# Substitutions in a minibinder against an Acp29AB-like protein

The starting design is an 80-residue helical minibinder modelled against accessory gland protein Acp29AB-like from Drosophila rhopaloa, whose sequence here may cover just one domain.

Target: MAPVTQANDIMVKLDMLESQLKRIDLLDDQLKSLQEIVDRHEFKLKYPDFKQIGARYFYIENTSTQYWPTAASTCHEMGGYLAGIKDLDELEAISHYLMKNTWYWIGIRNVNIGEFKYSATGKQARFLKWGYGYPENYDSYNCVYLYNGLMYNYSCDSSNRFICQVDKDI

Starting design: VAGLTPDEQAHRLTHKLRKAGHEHQKRTGVRFADMSEEEIDNFDLEQFMRENGFSEEDIELYRSYSEEERREMRQQLKNV

Predicted structure:
């Protein structure tokens, strides 16, 4: 009698513990979901003008034009950097948001003879897609822009629209 | 010229135009960005091209564009 009653009491407590563990798992899932919402809102507050394009976030300045160094400073003031392009898929995705026949400064510079580096990282640009006959071999043509899905070099003291990225890494 | 896509041809012409406009601003001190919309819309870009050593091929390419496209090319001078 008493051993059977003790066994029944233990089984009831085990069922209650199992139910509580399931509730804890549900609450954990809800907390993870709320954390994702909070993270998205914090991102929007910090980077209100940046949009997701592919796997990364970019700001596309489609209205005003700036010299390359000024554009780099504007990106920095927004918490980002002039954008480097990591691969062809990213170039194509970004290009859908660009005005046709329009020059956009990007964060790639000629630092030494024929060495093109990402301005955000100082590392060799791992992806370049030149228009026919580019890059030009002028010593002063050290800044890179996008035009209709292709890259071109030109004088950094020309005023263009521009593209920023959020993260330093590319 | 041969082997260039229409986009590459347009880029080449606008690149040359911006370069000529930049040098004109340096030489004269007059900024295209300071032109009113009426002034830039009435700017004789073809004559500007002739005065700045554009080839007849370049000028014929410009003439082949629509009026809207030519207006946008005049606007490019504001970005030199």
């Amino acid at each position: 009698m008493a051993p059977v009653t003790q066994a029944n009491d233990i089984m009831v407590k085990l069922d209650m513990l199992e139910s509580q563990l399931k509730r804890i798992d549900l609450l954990d899932d809800q907390l993870k979901s709320l954390q994702e919402i909070v993270d998205r809102h914090e991102f929007k507050l910090k980077y209100p003008d940046f949009k997701q394009i592919g796997a990364r976030y970019f700001y596309i300045e489609n209205t005003s034009t700036q010299y390359w160094p000024t554009a780099a400073s504007t990106c920095h003031e927004m918490g980002g950097y002039l954008a480097g392009i990591k691969d062809l898929d990213e170039l194509e995705a970004i290009s859908h948001y660009l005005m046709k026949n329009t020059w956009y400064w990007i964060g790639i510079r000629n630092v030494n003879i024929g060495e093109f580096k990402y301005s955000a990282t100082g590392k060799q640009a791992r992806f370049l897609k030149w228009g026919y006959g580019y890059p030009e071999n002028y010593d002063s043509y050290n800044c890179v822009y996008l035009y209709n899905g292709l890259m071109y070099n030109y004088s950094c003291d020309s005023s263009n629209r521009f593209i920023c990225q959020v993260d330093k890494d590319i | 010229v041969a082997g260039l896509t229409p986009d590459e041809q347009a880029h080449r012409l606008t690149h040359k135009l911006r370069k000529a406009g930049h040098e004109h601003q340096k030489r004269t001190g007059v900024r295209f960005a300071d032109m009113s919309e009426e002034e830039i819309d009435n700017f004789d870009l073809e004559q500007f091209m002739r005065e700045n050593g554009f080839s007849e091929e370049d000028i014929e390419l410009y003439r082949s564009y629509s009026e809207e496209e030519r207006r946008e090319m005049r606007q490019q001078l504001k970005n030199v």

Helix 1 of the binder lies across an aromatic surface. Its H11 packs among target Y134, Y145, Y147 and Y152 and hydrogen-bonds to Y145. Binder H15 rests on target W103 and Y154 and bonds to E136, while binder R18 lies against W103 and bonds to target N160.

Around them, binder L4 and E8 touch target Y132, binder D7 meets target N148, and binder K19 hydrogen-bonds to target Y141. From helix 5, Q76 bonds to the backbone of target N101, and N79 to target T65 and the S159 backbone.

All structures here are computed, as is every verdict on whether a change strengthens, weakens or maintains binding. Each candidate is made from the best design so far and compared with it.

## R18F

R18F ranks lower and is dropped. Arginine in helix 1 can both lie against target W103 and hydrogen-bond to N160, whereas phenylalanine has no polar group. That may explain the loss, but the candidate cannot be placed reliably enough to tell.

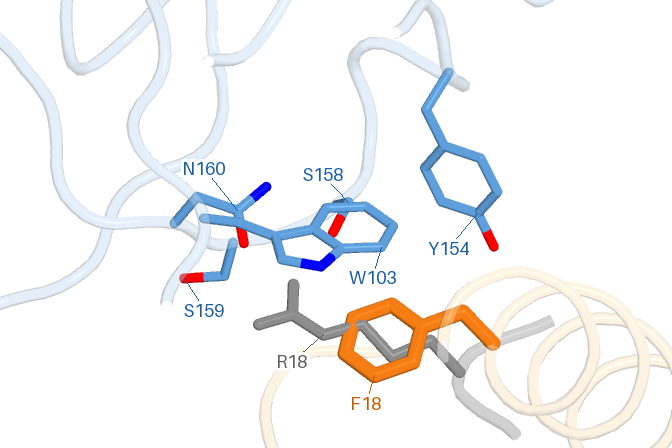
Binder R18F near target W103, Y154 and N160, with the old side chain gray, the new one orange and target residues blue. These views use one predicted model apiece and draw its polar contacts as dashes; the text counts only contacts that most of the models share.

## H11Q

H11Q leaves the ranking about level and is not kept. Glutamine gives up much of the histidine's packing in the target's tyrosine cluster, retaining Y147 and hydrogen-bonding to Y152. The binder shifts: its H15 leaves target W103 and Y154 for Y134, and its R12 and T14 reach target Y132 and Y147. These new contacts may offset those lost.

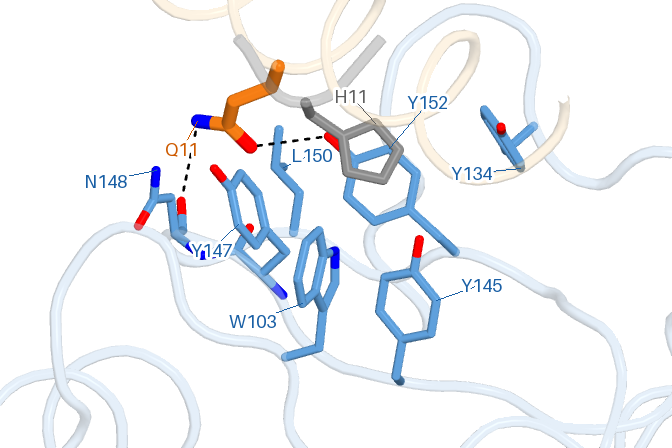
Binder H11Q among target Y134, Y145, Y147 and Y152.

## L4M+D7A+E8Q+A10V

With L4M+D7A+E8Q+A10V, predicted binding is essentially unchanged, so the starting design stays. Near the binder's N-terminus, positions 4 and 8 let go of target Y132, and A7 only grazes target N148 and its neighbours. V10, like alanine, hardly reaches target Y147, while binder T14 gains contact with target W103. The original contacts at this end appear replaceable.

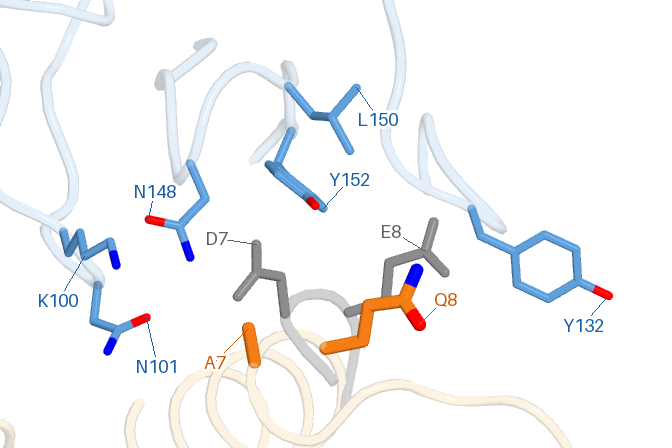
Binder D7A and E8Q near target K100, Y132 and N148.

## A10F

A10F brings a predicted gain and becomes the best design so far. Alanine in helix 1 only brushes target Y147, but phenylalanine extends far enough to pack against target N101. The ring probably covers surface that a methyl group leaves open, and the gain comes despite binder D7 losing its packing on target N148.

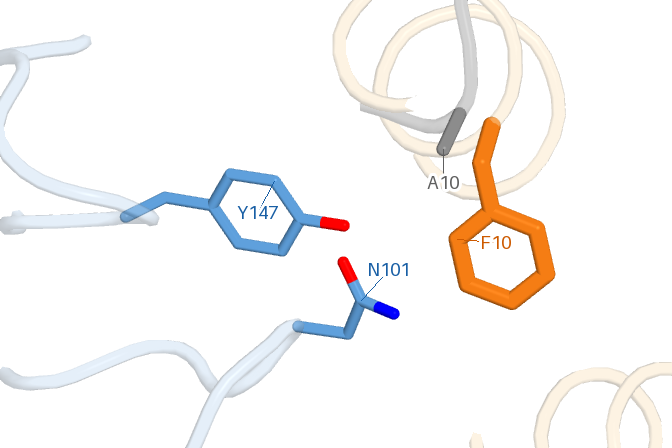
Binder A10F with target N101 and Y147.

## T5D+H11D+K19A+V30K

The modelled interface deteriorates with T5D+H11D+K19A+V30K, which is discarded. D11 keeps target Y147 and bonds to N148 but abandons the rest of the aromatic pocket, plausibly a poor setting for a small charged group. A19 loses the salt bridge to target E136 that lysine makes in the A10F design. The binder moves, parting its F10 from target N101 and its H15 from target W103. Loop positions 5 and 30 have no stable target contact, so suspicion falls on 11 and 19.

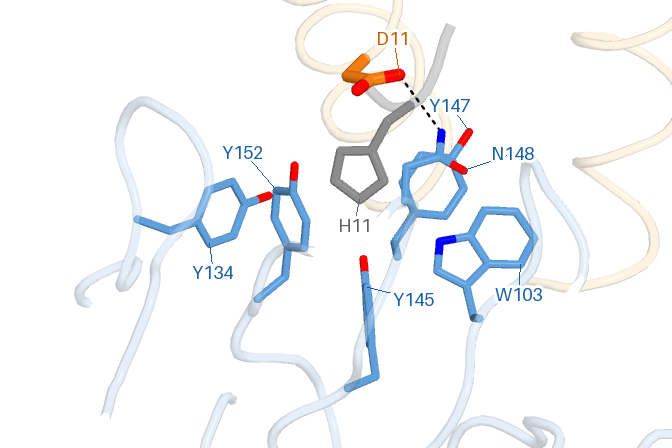
Binder H11D with target W103, Y145, Y147 and N148.

## N79Q

N79Q ranks about the same and is not adopted. At the end of helix 5, glutamine preserves the backbone hydrogen bonds to target S158 and S159. It trades the bond to target T65 for one to the S159 backbone, apparently an even exchange, while binder H11 slips off target W103.

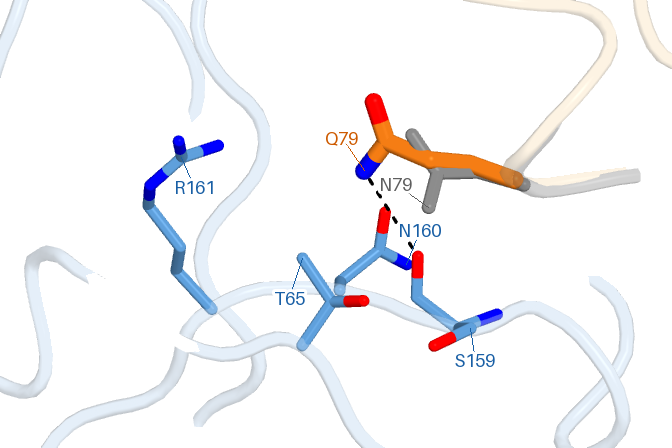
Binder N79Q beside target T65, S159 and N160.

## F10I+R31K+E72D+N79T

F10I+R31K+E72D+N79T produces a large predicted loss and is set aside. Isoleucine lacks the ring's reach and no longer packs on target N101. T79 keeps only the backbone pairing with target S159, losing T65 and S158. Binder positions 31 and 72 lose faint contacts, and binder D7 its salt bridge to target K100. Shortening side chains on both helices may be responsible, though no single substitution can be blamed.

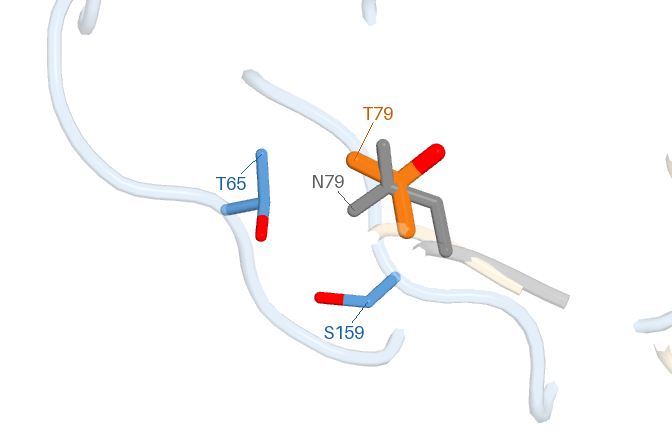
Binder N79T with target T65 and S159.

## M49L

M49L makes no appreciable difference to the ranking and is left out. This conservative hydrophobic swap sits in helix 3, where neither side chain has a lasting contact with the target.

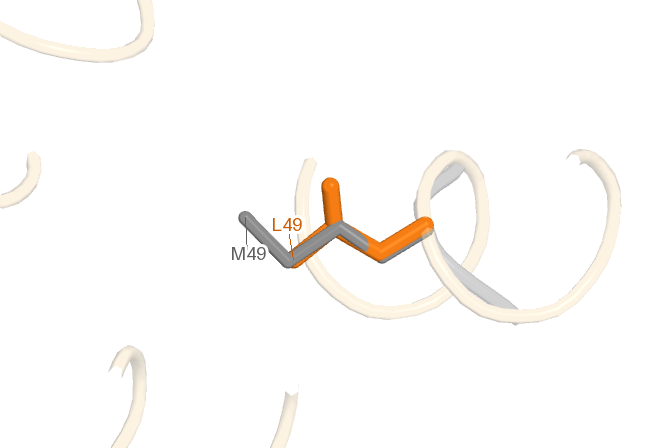
Binder M49L, with no target residue close enough to draw.

## R70K

The ranking also holds steady for R70K, and the A10F design remains in place. The substitution preserves a positive charge on helix 5, at a position where neither residue engages the target.

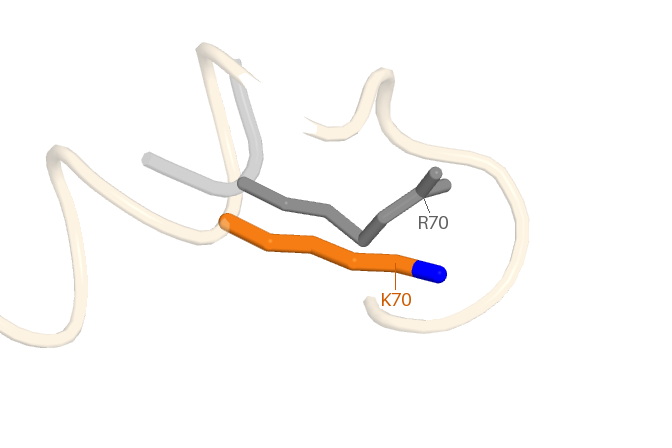
Binder R70K, with no target residue in drawing range.

## F10Q+R18H+K19R+N79Q

F10Q+R18H+K19R+N79Q ranks far lower and is rejected. Q10 only skims target N101. H18 still packs on target W103 and gains a backbone bond to Y154, but loses arginine's bonds to S158 and N160. R19 keeps the salt bridge to target E136 and adds bonds to Y141 and Y154, without rescuing the candidate. Since N79Q alone is neutral, the losses at binder positions 10 and 18 are the likelier causes.

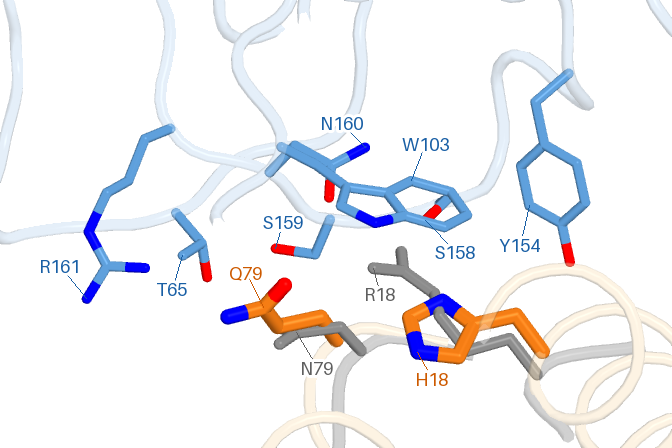
Binder N79Q and R18H near target T65, W103, S158 and N160.

## A33S+E72N+Q76H+N79Q

A33S+E72N+Q76H+N79Q ranks far higher and is carried forward, with F10, as the best design so far. In the A10F design, binder E72 and Q76 make only glancing contact with target N101. Now N72 and H76 both hydrogen-bond to its backbone, and the histidine ring also packs on target W103. Q79 lies against target T65 and bonds to S158 and S159. On helix 1, H15 gains a bond to target E136, while D7 loses its salt bridge to target K100.

Loop residue 33 stays clear of the target and N79Q alone is neutral. A better-seated helix 5 through positions 72 and 76 is therefore the likely explanation, although neither is tested separately.

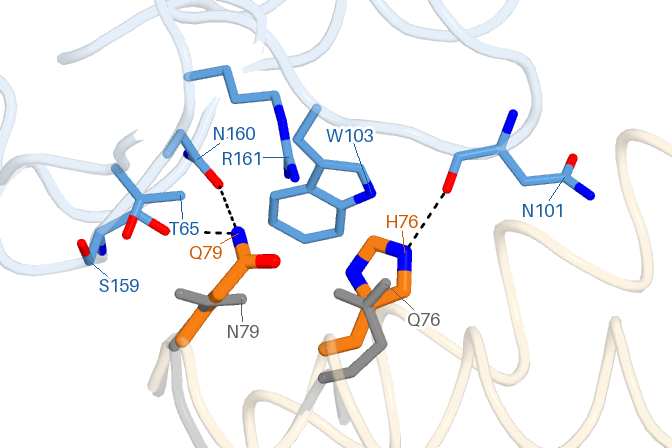
Binder N79Q and Q76H with target T65, N101, W103 and S159.

## L4I+D7M+H15A+Q79R

A large predicted loss follows L4I+D7M+H15A+Q79R, and it is not retained. No dependable pose emerges, so only the old contacts offer clues. Alanine cannot reproduce binder H15's packing on target W103 and Y154 or its bonds to Y134 and E136. Arginine may also fit poorly where binder Q79 meets target T65 and S159. The more peripheral substitutions at 4 and 7 could contribute too.

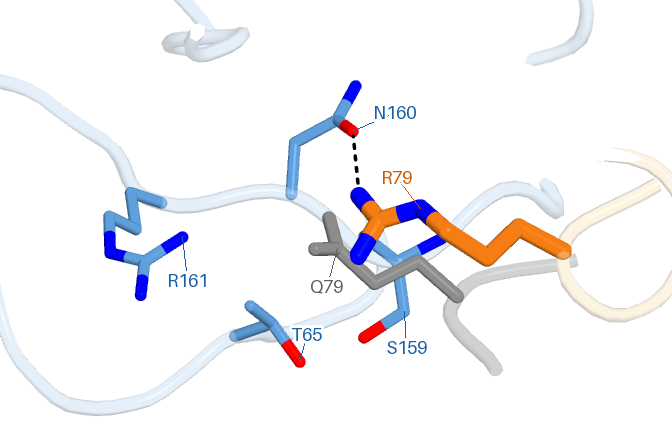
Binder Q79R near target T65, S159 and R161.

## D7Y

D7Y ranks far lower, leaving the best design so far unchanged. Aspartate, early in helix 1, is only loosely in touch with the target. Tyrosine hydrogen-bonds to target K100, makes a backbone bond to Y147 and packs on N148. These added contacts do not explain the loss, and they show that a fuller contact pattern need not mean stronger predicted binding.

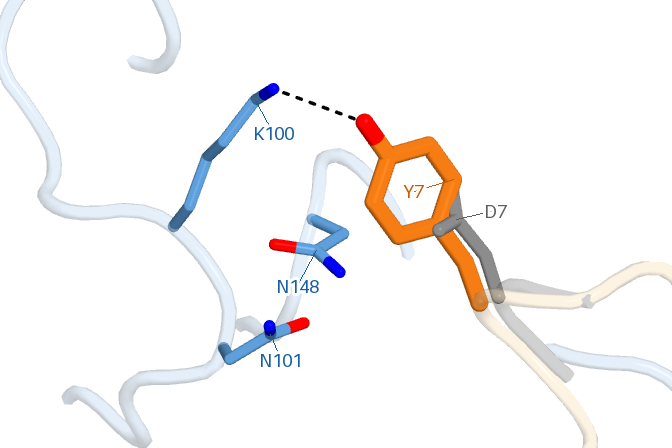
Binder D7Y beside target K100, N101 and N148.

## E8V

E8V is neutral in the ranking and is not taken up. Glutamate at this helix 1 position now only grazes target Y132, and valine makes no persistent contact, so there seems to be little to lose.

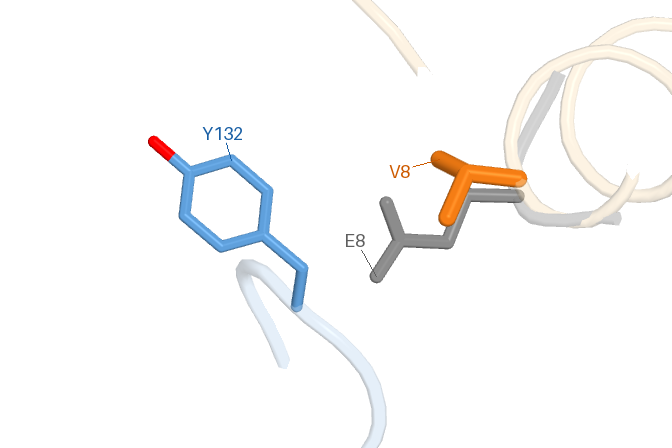
Binder E8V and target Y132.

## E8Y+F10Q+H11V+Q79V

The modelled interface deteriorates sharply with E8Y+F10Q+H11V+Q79V, which is dropped. Y8 scarcely reaches target Y132, and Q10 loses target N101. V11 packs only on target Y147 and Y152 and cannot supply the hydrogen bond to Y145. V79 leaves target T65, S158 and S159 for W103. As the pose changes, binder H15 moves from target W103, E136 and Y154 to Y145. Both helices lose their usual footing, so the cause may be shared.

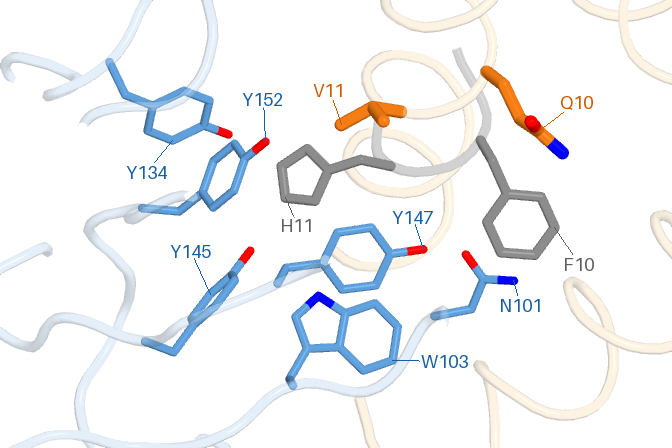
Binder H11V and F10Q with target N101, W103, Y145 and Y147.

## V80A

With V80A the ranking stays much as it is, and valine is retained. Either side chain at the binder's C-terminus only brushes target D157 and S158. Binder K19 picks up packing on target Y141, with no evident benefit.

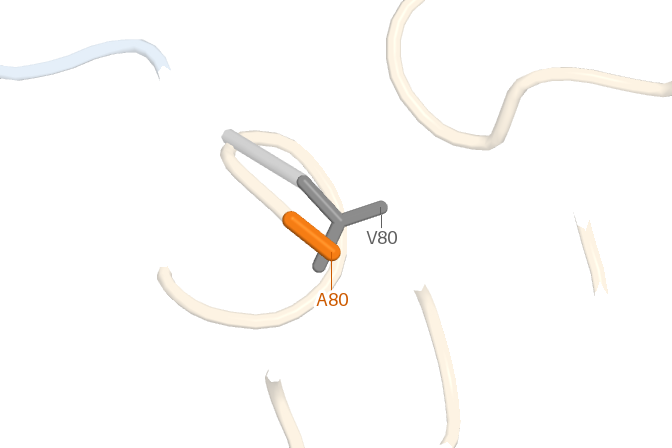
Binder V80A, with no target residue near enough to be shown.

## D7K+T14V+R18A+H76Y

D7K+T14V+R18A+H76Y ranks far lower and is discarded. Its placement is uncertain, so the new contacts are unknown. Alanine removes the side chain with which binder R18 reaches target W103, S158 and N160. Tyrosine may be too large to copy binder H76's fit against target N101 and W103. Binder D7 and T14 have only slight contacts to lose, though their replacements may also matter.

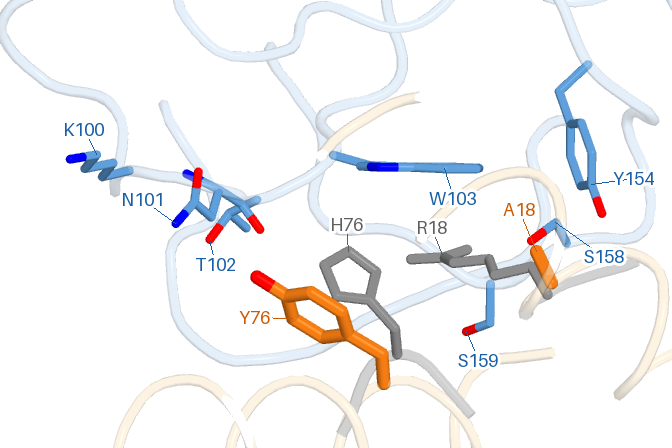
Binder R18A and H76Y, laid onto the earlier design's pose, near target N101, W103 and S158.

## R18F with the revised helix 5

In this background R18F gives a large predicted loss and is again rejected. Phenylalanine packs on target W103 but forfeits arginine's hydrogen bonds to S158 and N160. The binder repositions, pulling its F10 off target N101 and its H11 off target W103 and Y134. Arginine's polar tip thus seems to help hold helix 1 in register, which fits the lower rank of every candidate that replaces it.

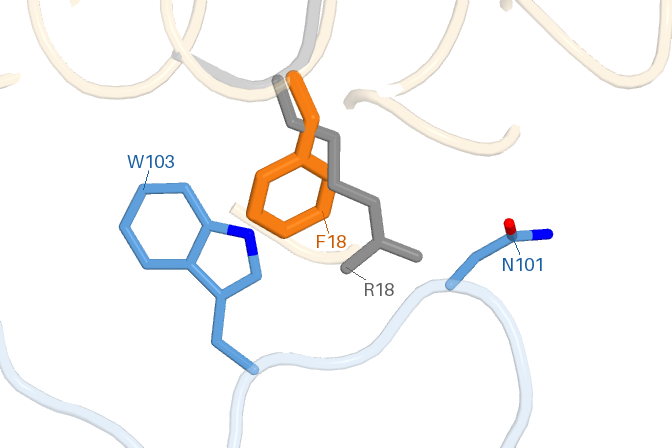
Binder R18F with target N101 and W103, the old binder laid onto the new pose.

## The final design

The best design overall carries A10F+A33S+E72N+Q76H+N79Q. It ranks far higher than the start, and its interface is predicted with confidence.

Final design: VAGLTPDEQFHRLTHKLRKAGHEHQKRTGVRFSDMSEEEIDNFDLEQFMRENGFSEEDIELYRSYSEEERRNMRQHLKQV

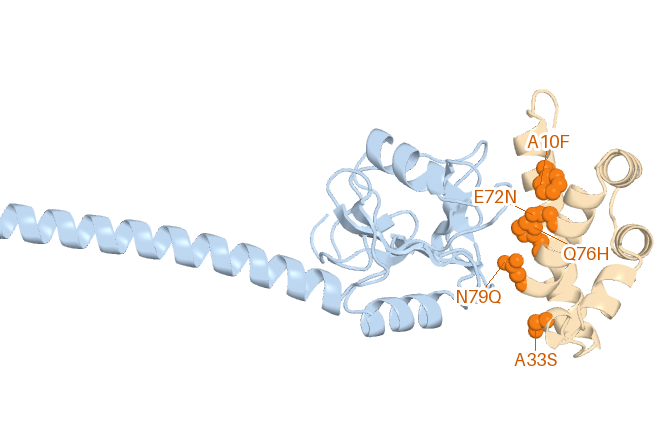
The final complex, with the target pale blue, the binder pale orange and side chains that differ from the start as orange spheres.

## What this target wants from a binder

The predictions favor side chains on helix 1 that combine packing with hydrogen bonding. The clearest case is binder R18, which lies on target W103 and reaches S158 and N160. Binder H11 suits the target's tyrosine cluster, although glutamine is tolerated in a shifted pose. Binder H15 spans target W103, Y134, E136 and Y154, but is never changed alone. At binder position 10, a phenylalanine that reaches target N101 is preferred to alanine.

On helix 5, the predictions favor N72 and H76, supported as a group with their accompanying substitutions. Both are neutral hydrogen-bond partners for the target's N101 backbone, and H76 adds a ring against W103. Binder position 79 accepts either asparagine or glutamine beside target T65, S158 and S159.

The substitutions to avoid, on these predictions, are phenylalanine at binder position 18 and tyrosine at 7. Evidence from combinations also counts against histidine or alanine at 18, aspartate or valine at 11, alanine at 15, and giving up the ring at 10 or the amide at 79. The swaps tried singly at binder positions 8, 49, 70 and 80 have little predicted effect.